Antibody variants against methylthioribose-1-phosphate isomerase

Our target is a bacterial methylthioribose-1-phosphate isomerase: MDETRPRNQGSQLTAFELGQNGVPHTIIADNTGGHLMQHGMVDMVIVGSDRTTAQGDVANKIGTYLKAVAAFDNGVPFYAALPTFSIDLKIKDGLREIPIETRGEEEIKYMTGLTCDGRTETILIAPEQSRAVNYGFDVTPAHLVTALITERGICKASEEAIKTLFLNQ

We start from this antibody Fv, its heavy (H:) and light (L:) chains each numbered sequentially: VH: QVQLVQSGAEVKKPGASVKVSCKGSGYPVWIAQIHWVRQAPGQRLEWIGEIISYRDTIKYNQKFKGRVTLTVDISASTAYMELSSLRSEDTAVYYCARGFSRGRLDIWGQGTLVTVSS VL: DVVMTQSPLSLPVTPGEPASISCRSSQSLVNSNGYNVLNWYLQKPGQSPQLLIFGVSNRASGVPDRFSGSGSGTDFTLKISRVEAEDVGVYYCMQSLNNLLTFGQGTKVEIK

Predicted structure:
Amino acid sequence: MDETRPRNQGSQLTAFELGQNGVPHTIIADNTGGHLMQHGMVDMVIVGSDRTTAQGDVANKIGTYLKAVAAFDNGVPFYAALPTFSIDLKIKDGLREIPIETRGEEEIKYMTGLTCDGRTETILIAPEQSRAVNYGFDVTPAHLVTALITERGICKASEEAIKTLFLNQ
Amino acid sequence: QVQLVQSGAEVKKPGASVKVSCKGSGYPVWIAQIHWVRQAPGQRLEWIGEIISYRDTIKYNQKFKGRVTLTVDISASTAYMELSSLRSEDTAVYYCARGFSRGRLDIWGQGTLVTVSS
Amino acid sequence: DVVMTQSPLSLPVTPGEPASISCRSSQSLVNSNGYNVLNWYLQKPGQSPQLLIFGVSNRASGVPDRFSGSGSGTDFTLKISRVEAEDVGVYYCMQSLNNLLTFGQGTKVEIK
Repeated sequence: MDETRPRNQGSQLTAFELGQNGVPHTIIADNTGGHLMQHGMVDMVIVGSDRTTAQGDVANKIGTYLKAVAAFDNGVPFYAALPTFSIDLKIKDGLREIPIETRGEEEIKYMTGLTCDGRTETILIAPEQSRAVNYGFDVTPAHLVTALITERGICKASEEAIKTLFLNQ
Repeated sequence: QVQLVQSGAEVKKPGASVKVSCKGSGYPVWIAQIHWVRQAPGQRLEWIGEIISYRDTIKYNQKFKGRVTLTVDISASTAYMELSSLRSEDTAVYYCARGFSRGRLDIWGQGTLVTVSS
Repeated sequence: DVVMTQSPLSLPVTPGEPASISCRSSQSLVNSNGYNVLNWYLQKPGQSPQLLIFGVSNRASGVPDRFSGSGSGTDFTLKISRVEAEDVGVYYCMQSLNNLLTFGQGTKVEIK
């Protein structure tokens, strides 16, 4: 699993919960997934979705699109696991219609963590005068998504399959 | 439990065709690769081809090209291998197998004996 | 076509003793990323093949640690540190360079 810079939700929250449950896991730096896929070390990629469009485009944490492209190039299946309430049937083309908000540049330029003596510190890790741009999300187009995994079943990332998923209550 | 269940044994005459089915249970067969491998009596395993339905790609061993057709029925979660112009040397057990990258065949069907005799 | 050659073709063993199977390819199995694309399968009597080792040395899920794989380039080895009765069957190496799969002849392992 990735460290998920800049907010470090993967390295801080997910690793803690997996460790509490005794689940084997390894934290990797962001962007490591492509290397692992090139070397045959990965069977599949599974990501979440913050929003999925009616045609199957997946909006998720920044870096998801890069994983999908690397998976596609390496023949690794790429799945999005999501609850059906996150599917927005009013939106079709995710790249055109989903606004991707920017976040504060301080999340890129500073890190916060525990020191070895247990204090929480925030440190500057980039030149003070440098500009940073921080996008929280990206959009993976449906053709890079092998399947959507939902509580209602598994379907193709396509408009027809998503419609059928909702009709088969 | 994930498994692949194949159709039953078949006896065919030379020149006929056979269509072997491979049904996935516990997972939709189209979300991973399906490979076909055969084993003639006393012979080594021989790869026939692969179908990657989510990539719309099919690859055949050149030995069988022109005689073999691989398909997947998504709604039935079933893969098929059809071999035409059968010869006596096509007598073998035919396996389907689930694949991931680098020929990693982790789940195999039980095999289907195809006997070609006059 | 990449030709895979196994040795020995028949391997009678005594339970509790080690066993070693050699696999040689007609060309290097190192892909463009520097990794060897070699897997090992076991076909027990009357059963379908099962994956033992992938990527030269990685044990598949549920495979005991008495099985180990090694090698690179054109020469690969499967070792069983202590053979058990359940290990009988035919062992195949398989290469997947360029997404074309070829198997070795098989090595039949039997209890003496």

Every structure and binding outcome here is a computational prediction rather than a measurement.

Let's begin with H:Y54→N/H:R104→N. In the parent sequence, our best design so far, the tyrosine rests against target P77 and T146, and the arginine forms a salt bridge with target D43. This variant ranks far lower. The antibody can no longer be placed reliably on the target. Losing the ring, the charge or both could be responsible.

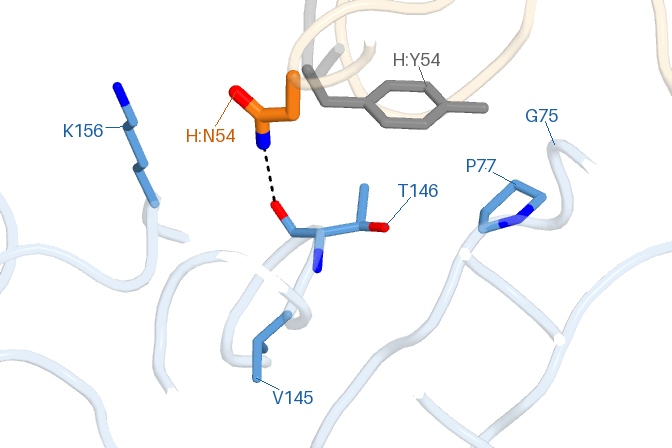
The H:Y54→N swap, with the old side chain in gray, the new one in orange, and target G75, P77, V145, T146 and K156 in blue. These views use one predicted model apiece and draw its polar contacts as dashes; the text goes by what most predictions agree on, which may be fewer bonds.

Next comes H:F100→N, in CDR-H3, where the phenylalanine lies against target D43, M44 and P77. Predicted binding is greatly reduced, and no dependable pose emerges. A small polar amide is probably a poor substitute for a ring that covers methionine and proline.

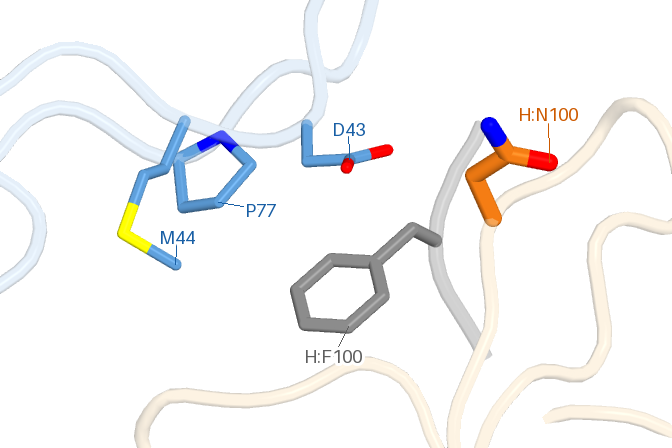
H:F100→N beside target D43, M44 and P77.

In CDR-H2, H:R55→W replaces an arginine that leans on target F72 and hydrogen-bonds to its backbone. The result is a much poorer predicted binder, with an uncertain placement. The rigid indole may be unable to reach that backbone as the flexible arginine does.

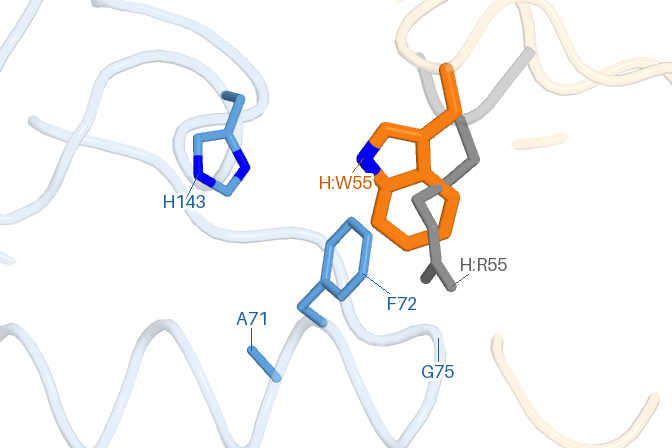
H:R55→W with target A71, F72, G75 and H143.

What about H:R55→G, which removes the side chain touching target F72 altogether? It also ranks far lower, again without a trustworthy pose. Since neither a bulky ring nor an empty space serves here, arginine's combination of reach and hydrogen bonding seems to matter.

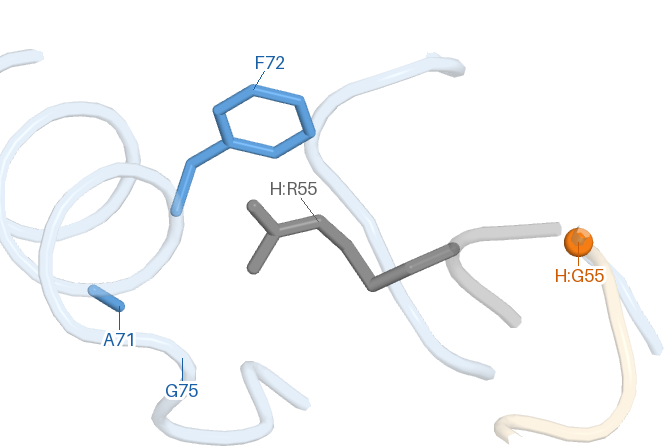
H:R55→G, laid onto the parent's pose, near target A71, F72 and G75.

Now take H:Q33→T/H:R104→N. The CDR-H1 glutamine only grazes target G75, while the arginine pairs with target D43. We expect a much weaker binder, and its position on the target is unresolved. Both variants carrying H:N104 fare badly, which casts suspicion on the lost salt bridge, though neither isolates that swap. The starting design remains the parent sequence.

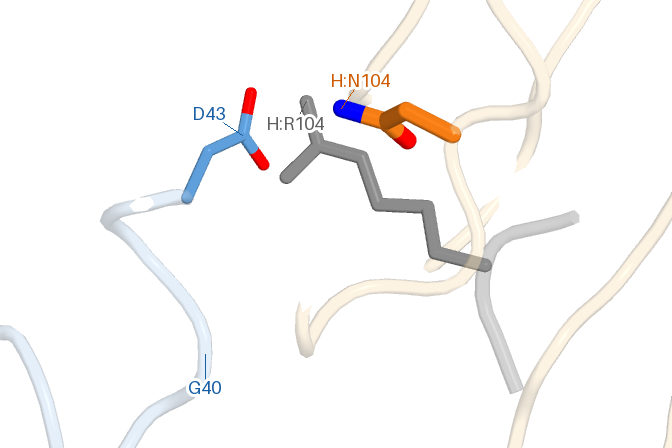
H:R104→N near target G40 and D43.

With H:R102→F, we change a CDR-H3 arginine that hydrogen-bonds to the backbone of target Q38 and touches target G40. Predicted binding is improved, and this becomes the parent sequence. The phenylalanine gives up the hydrogen bond but lies against both residues, and neighboring H:S101 gains hydrogen bonds to the backbones of target N74 and G75. A flat ring may fit the end of this target helix better and help the antibody loop settle.

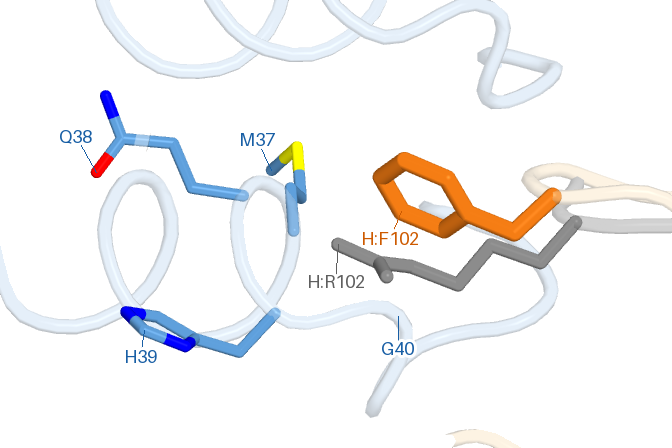
H:R102→F alongside target M37, Q38, H39 and G40.

Over in CDR-H1, H:P28→I alters a proline that sits against I154, on a target strand. This swap is expected to reduce affinity sharply, so we keep the proline. There is no reliable pose to inspect. Isoleucine is also nonpolar, so the proline may be contributing through its compact shape or its restraint on the loop.

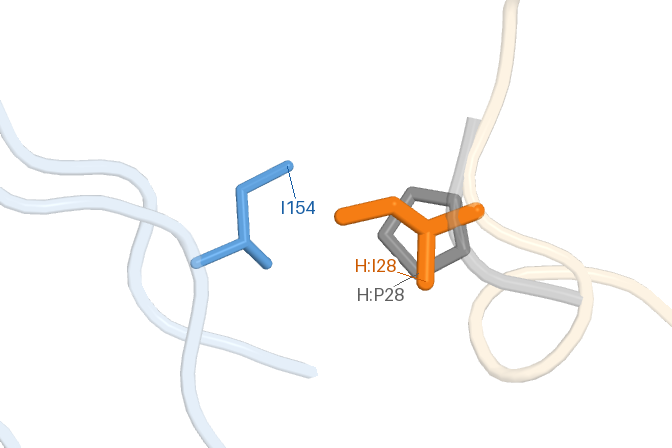
H:P28→I next to target I154.

Consider H:R104→K. In the current parent sequence, the arginine makes its salt bridge with target D43 and also hydrogen-bonds to the backbone of target G40. The variant is a better predicted binder, and we carry it forward. Lysine preserves both interactions, while L:N58 in CDR-L2 comes into contact with target M41. Perhaps the smaller charged tip lets the light chain approach more closely.

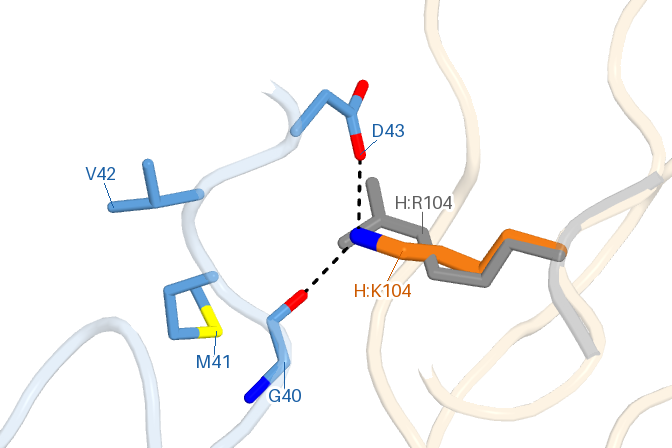
H:R104→K with target G40, M41, V42 and D43.

The pair H:S101→P/L:Y35→S involves both chains. The heavy-chain serine hydrogen-bonds to the backbones of target N74 and G75, and the CDR-L1 tyrosine rests on target H39. This variant ranks higher, so both swaps join the parent sequence. H:P101 trades those hydrogen bonds for packing against target G75 and V76, and L:S35 hydrogen-bonds to target H39. Around them, H:F102 now reaches that histidine too, while H:Y54 and L:N33 gain hydrogen bonds to the target backbone at G75 and Q38, respectively. A stiffer CDR-H3 or a less crowded histidine could explain the gain, but we cannot credit either swap alone.

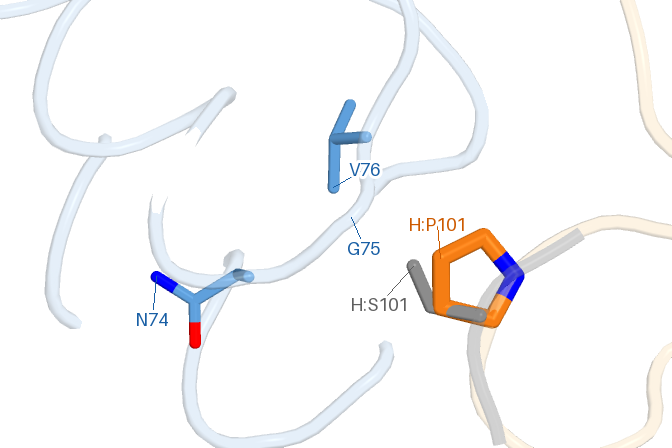
H:S101→P beside target N74, G75 and V76.

We turn to H:P28→V/L:S35→L, replacing the proline on target I154 and the serine bonded to target H39. Predicted binding is reduced, and neither swap is kept. Valine still touches target I154 and leucine meets target H39, but the histidine loses both the serine's hydrogen bond and its contact with H:F102. The cost may lie there, in a looser CDR-H1, or in both.

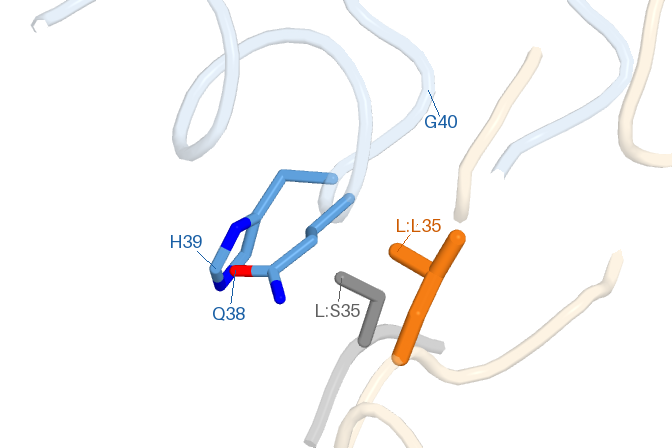
L:S35→L near target Q38, H39 and G40.

H:F100→L puts a branched hydrocarbon in place of the ring spanning target D43, M44 and P77. This is a poorer predicted binder. Leucine retains only the aspartate contact. In addition, H:Y54 loses its hydrogen bond to target G75 and its packing on target P77, and H:P101 parts from target G75. Being hydrophobic is apparently not enough, and the ring's breadth may also help seat its neighbors.

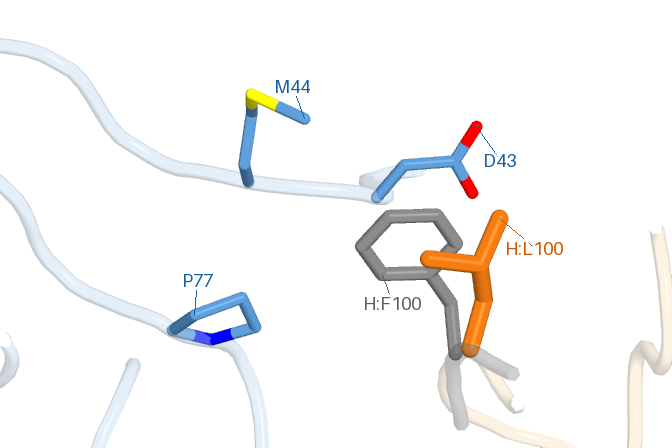
H:F100→L with target D43, M44 and P77.

From the same parent sequence comes H:A32→Q/H:F100→Y. The alanine just brushes target Y79, and the phenylalanine covers target D43, M44 and P77. Together, the swaps are expected to reduce affinity. Glutamine makes only glancing contact with target M44 and Y79, tyrosine keeps only target D43, and H:K104 loses its hydrogen bond to target G40. The added hydroxyl may be awkward on this largely nonpolar patch, although the glutamine could share the blame.

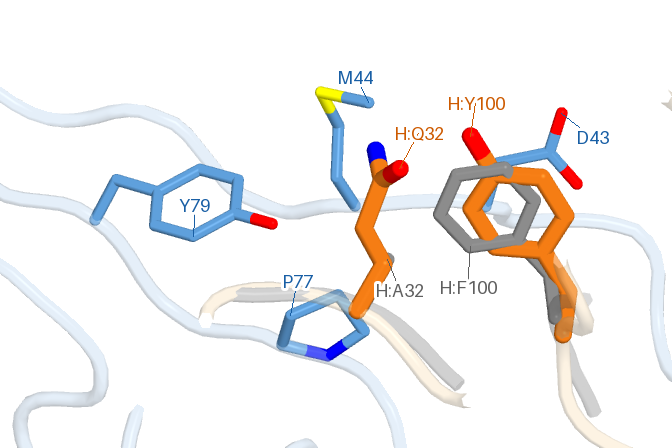
H:A32→Q/H:F100→Y among target D43, M44, P77 and Y79.

With H:P28→W, a large aromatic replaces the proline against target I154. The variant ranks lower. Tryptophan still touches that isoleucine, so the contacts don't explain the result. It does fit our earlier idea that proline helps shape the loop.

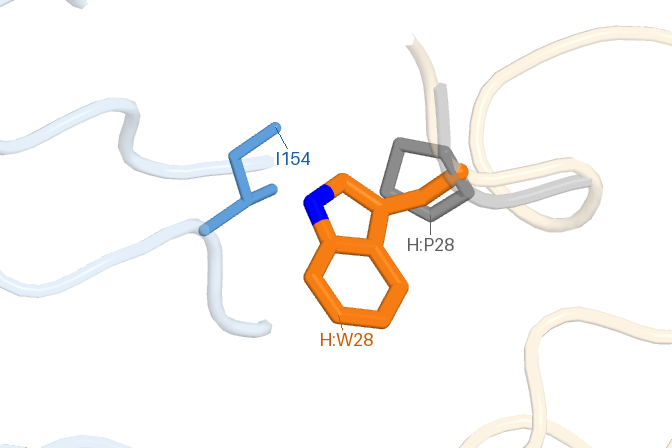
H:P28→W beside target I154.

Nearby, H:W30→Y changes a tryptophan that stretches across target A147, I154, C155 and K156. This one is expected to be a weaker binder, leaving the parent sequence as it is. Tyrosine reaches only the lysine. Although H:I31 picks up target A147, H:Y54 loses its hold on target G75 and P77. Covering these strands probably takes the larger indole.

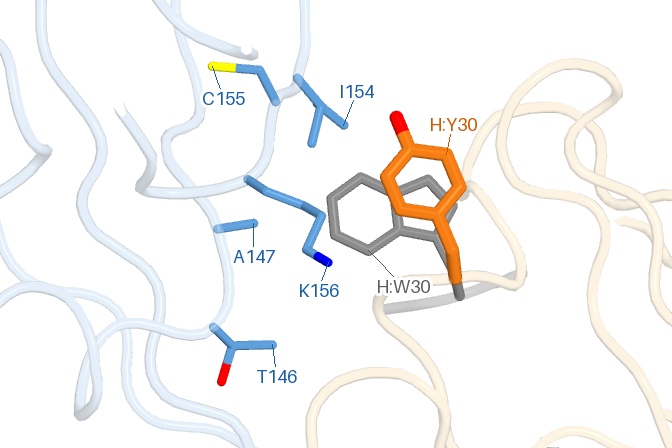
H:W30→Y with target T146, A147, I154, C155 and K156.

H:F102→R restores the original residue where phenylalanine now lies over target Q38, H39 and G40. Predicted binding is reduced. Arginine regains its hydrogen bond to the backbone of target Q38 and touches target H39 and G40. Meanwhile H:K104 adds packing against target D43 but loses its hydrogen bond to target G40. Phenylalanine has now outranked arginine in two backgrounds, suggesting that the ring's fit is worth more here than arginine's hydrogen bond.

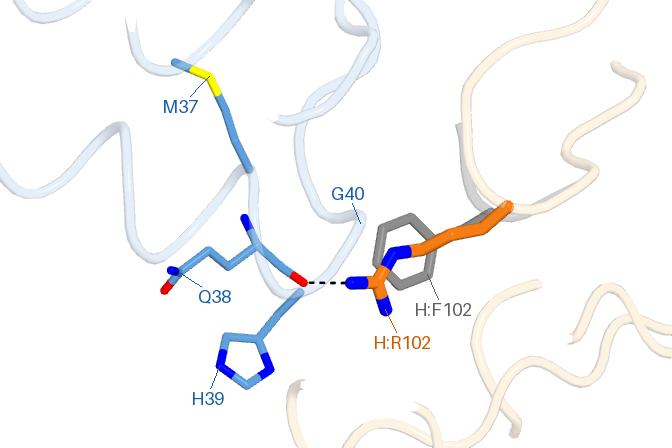
H:F102→R alongside target M37, Q38, H39 and G40.

The best design overall carries H:S101→P/H:R102→F/H:R104→K/L:Y35→S. It ranks far higher than the start, and its interface is predicted with confidence.

Here is its sequence: VH: QVQLVQSGAEVKKPGASVKVSCKGSGYPVWIAQIHWVRQAPGQRLEWIGEIISYRDTIKYNQKFKGRVTLTVDISASTAYMELSSLRSEDTAVYYCARGFPFGKLDIWGQGTLVTVSS VL: DVVMTQSPLSLPVTPGEPASISCRSSQSLVNSNGSNVLNWYLQKPGQSPQLLIFGVSNRASGVPDRFSGSGSGTDFTLKISRVEAEDVGVYYCMQSLNNLLTFGQGTKVEIK

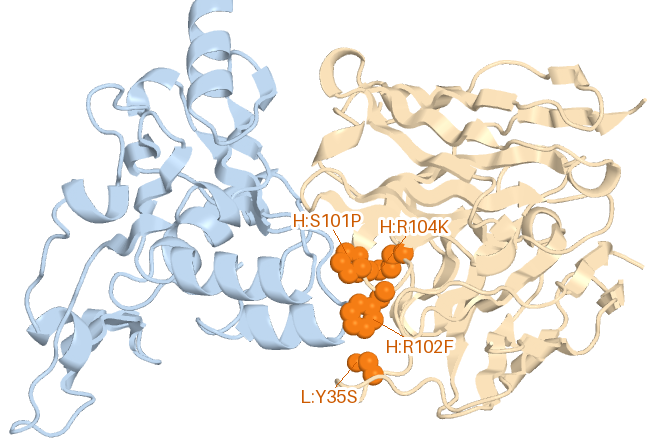
The whole final complex, with the target in pale blue, the antibody in pale orange, and side chains that differ from the start as orange spheres.

So what does this target want? The predictions favor well-fitted aromatic rings: H:W30 across the strands around target A147 and I154, H:F100 over target M44 and P77, and H:F102 at the helix end near target Q38. They also favor proline at H:28, arginine at H:55 reaching the backbone of target F72, and a positive charge at H:104 facing target D43, with lysine ahead of arginine.

H:Y54 on target P77, H:P101 against the target's G75 loop and the small, polar L:S35 at target H39 belong to the preferred interface too, though they are only ever changed alongside another swap. H:I31, L:N33 and L:N58 add contacts whose importance is untested.

The predictions argue against shrinking the rings at H:30 and H:100, putting larger hydrophobic residues at H:28, placing tryptophan or glycine at H:55, and returning to arginine at H:102. More tentatively, they discourage a hydroxyl on the H:100 ring, leucine at L:35, and leaving target D43 without a positive partner.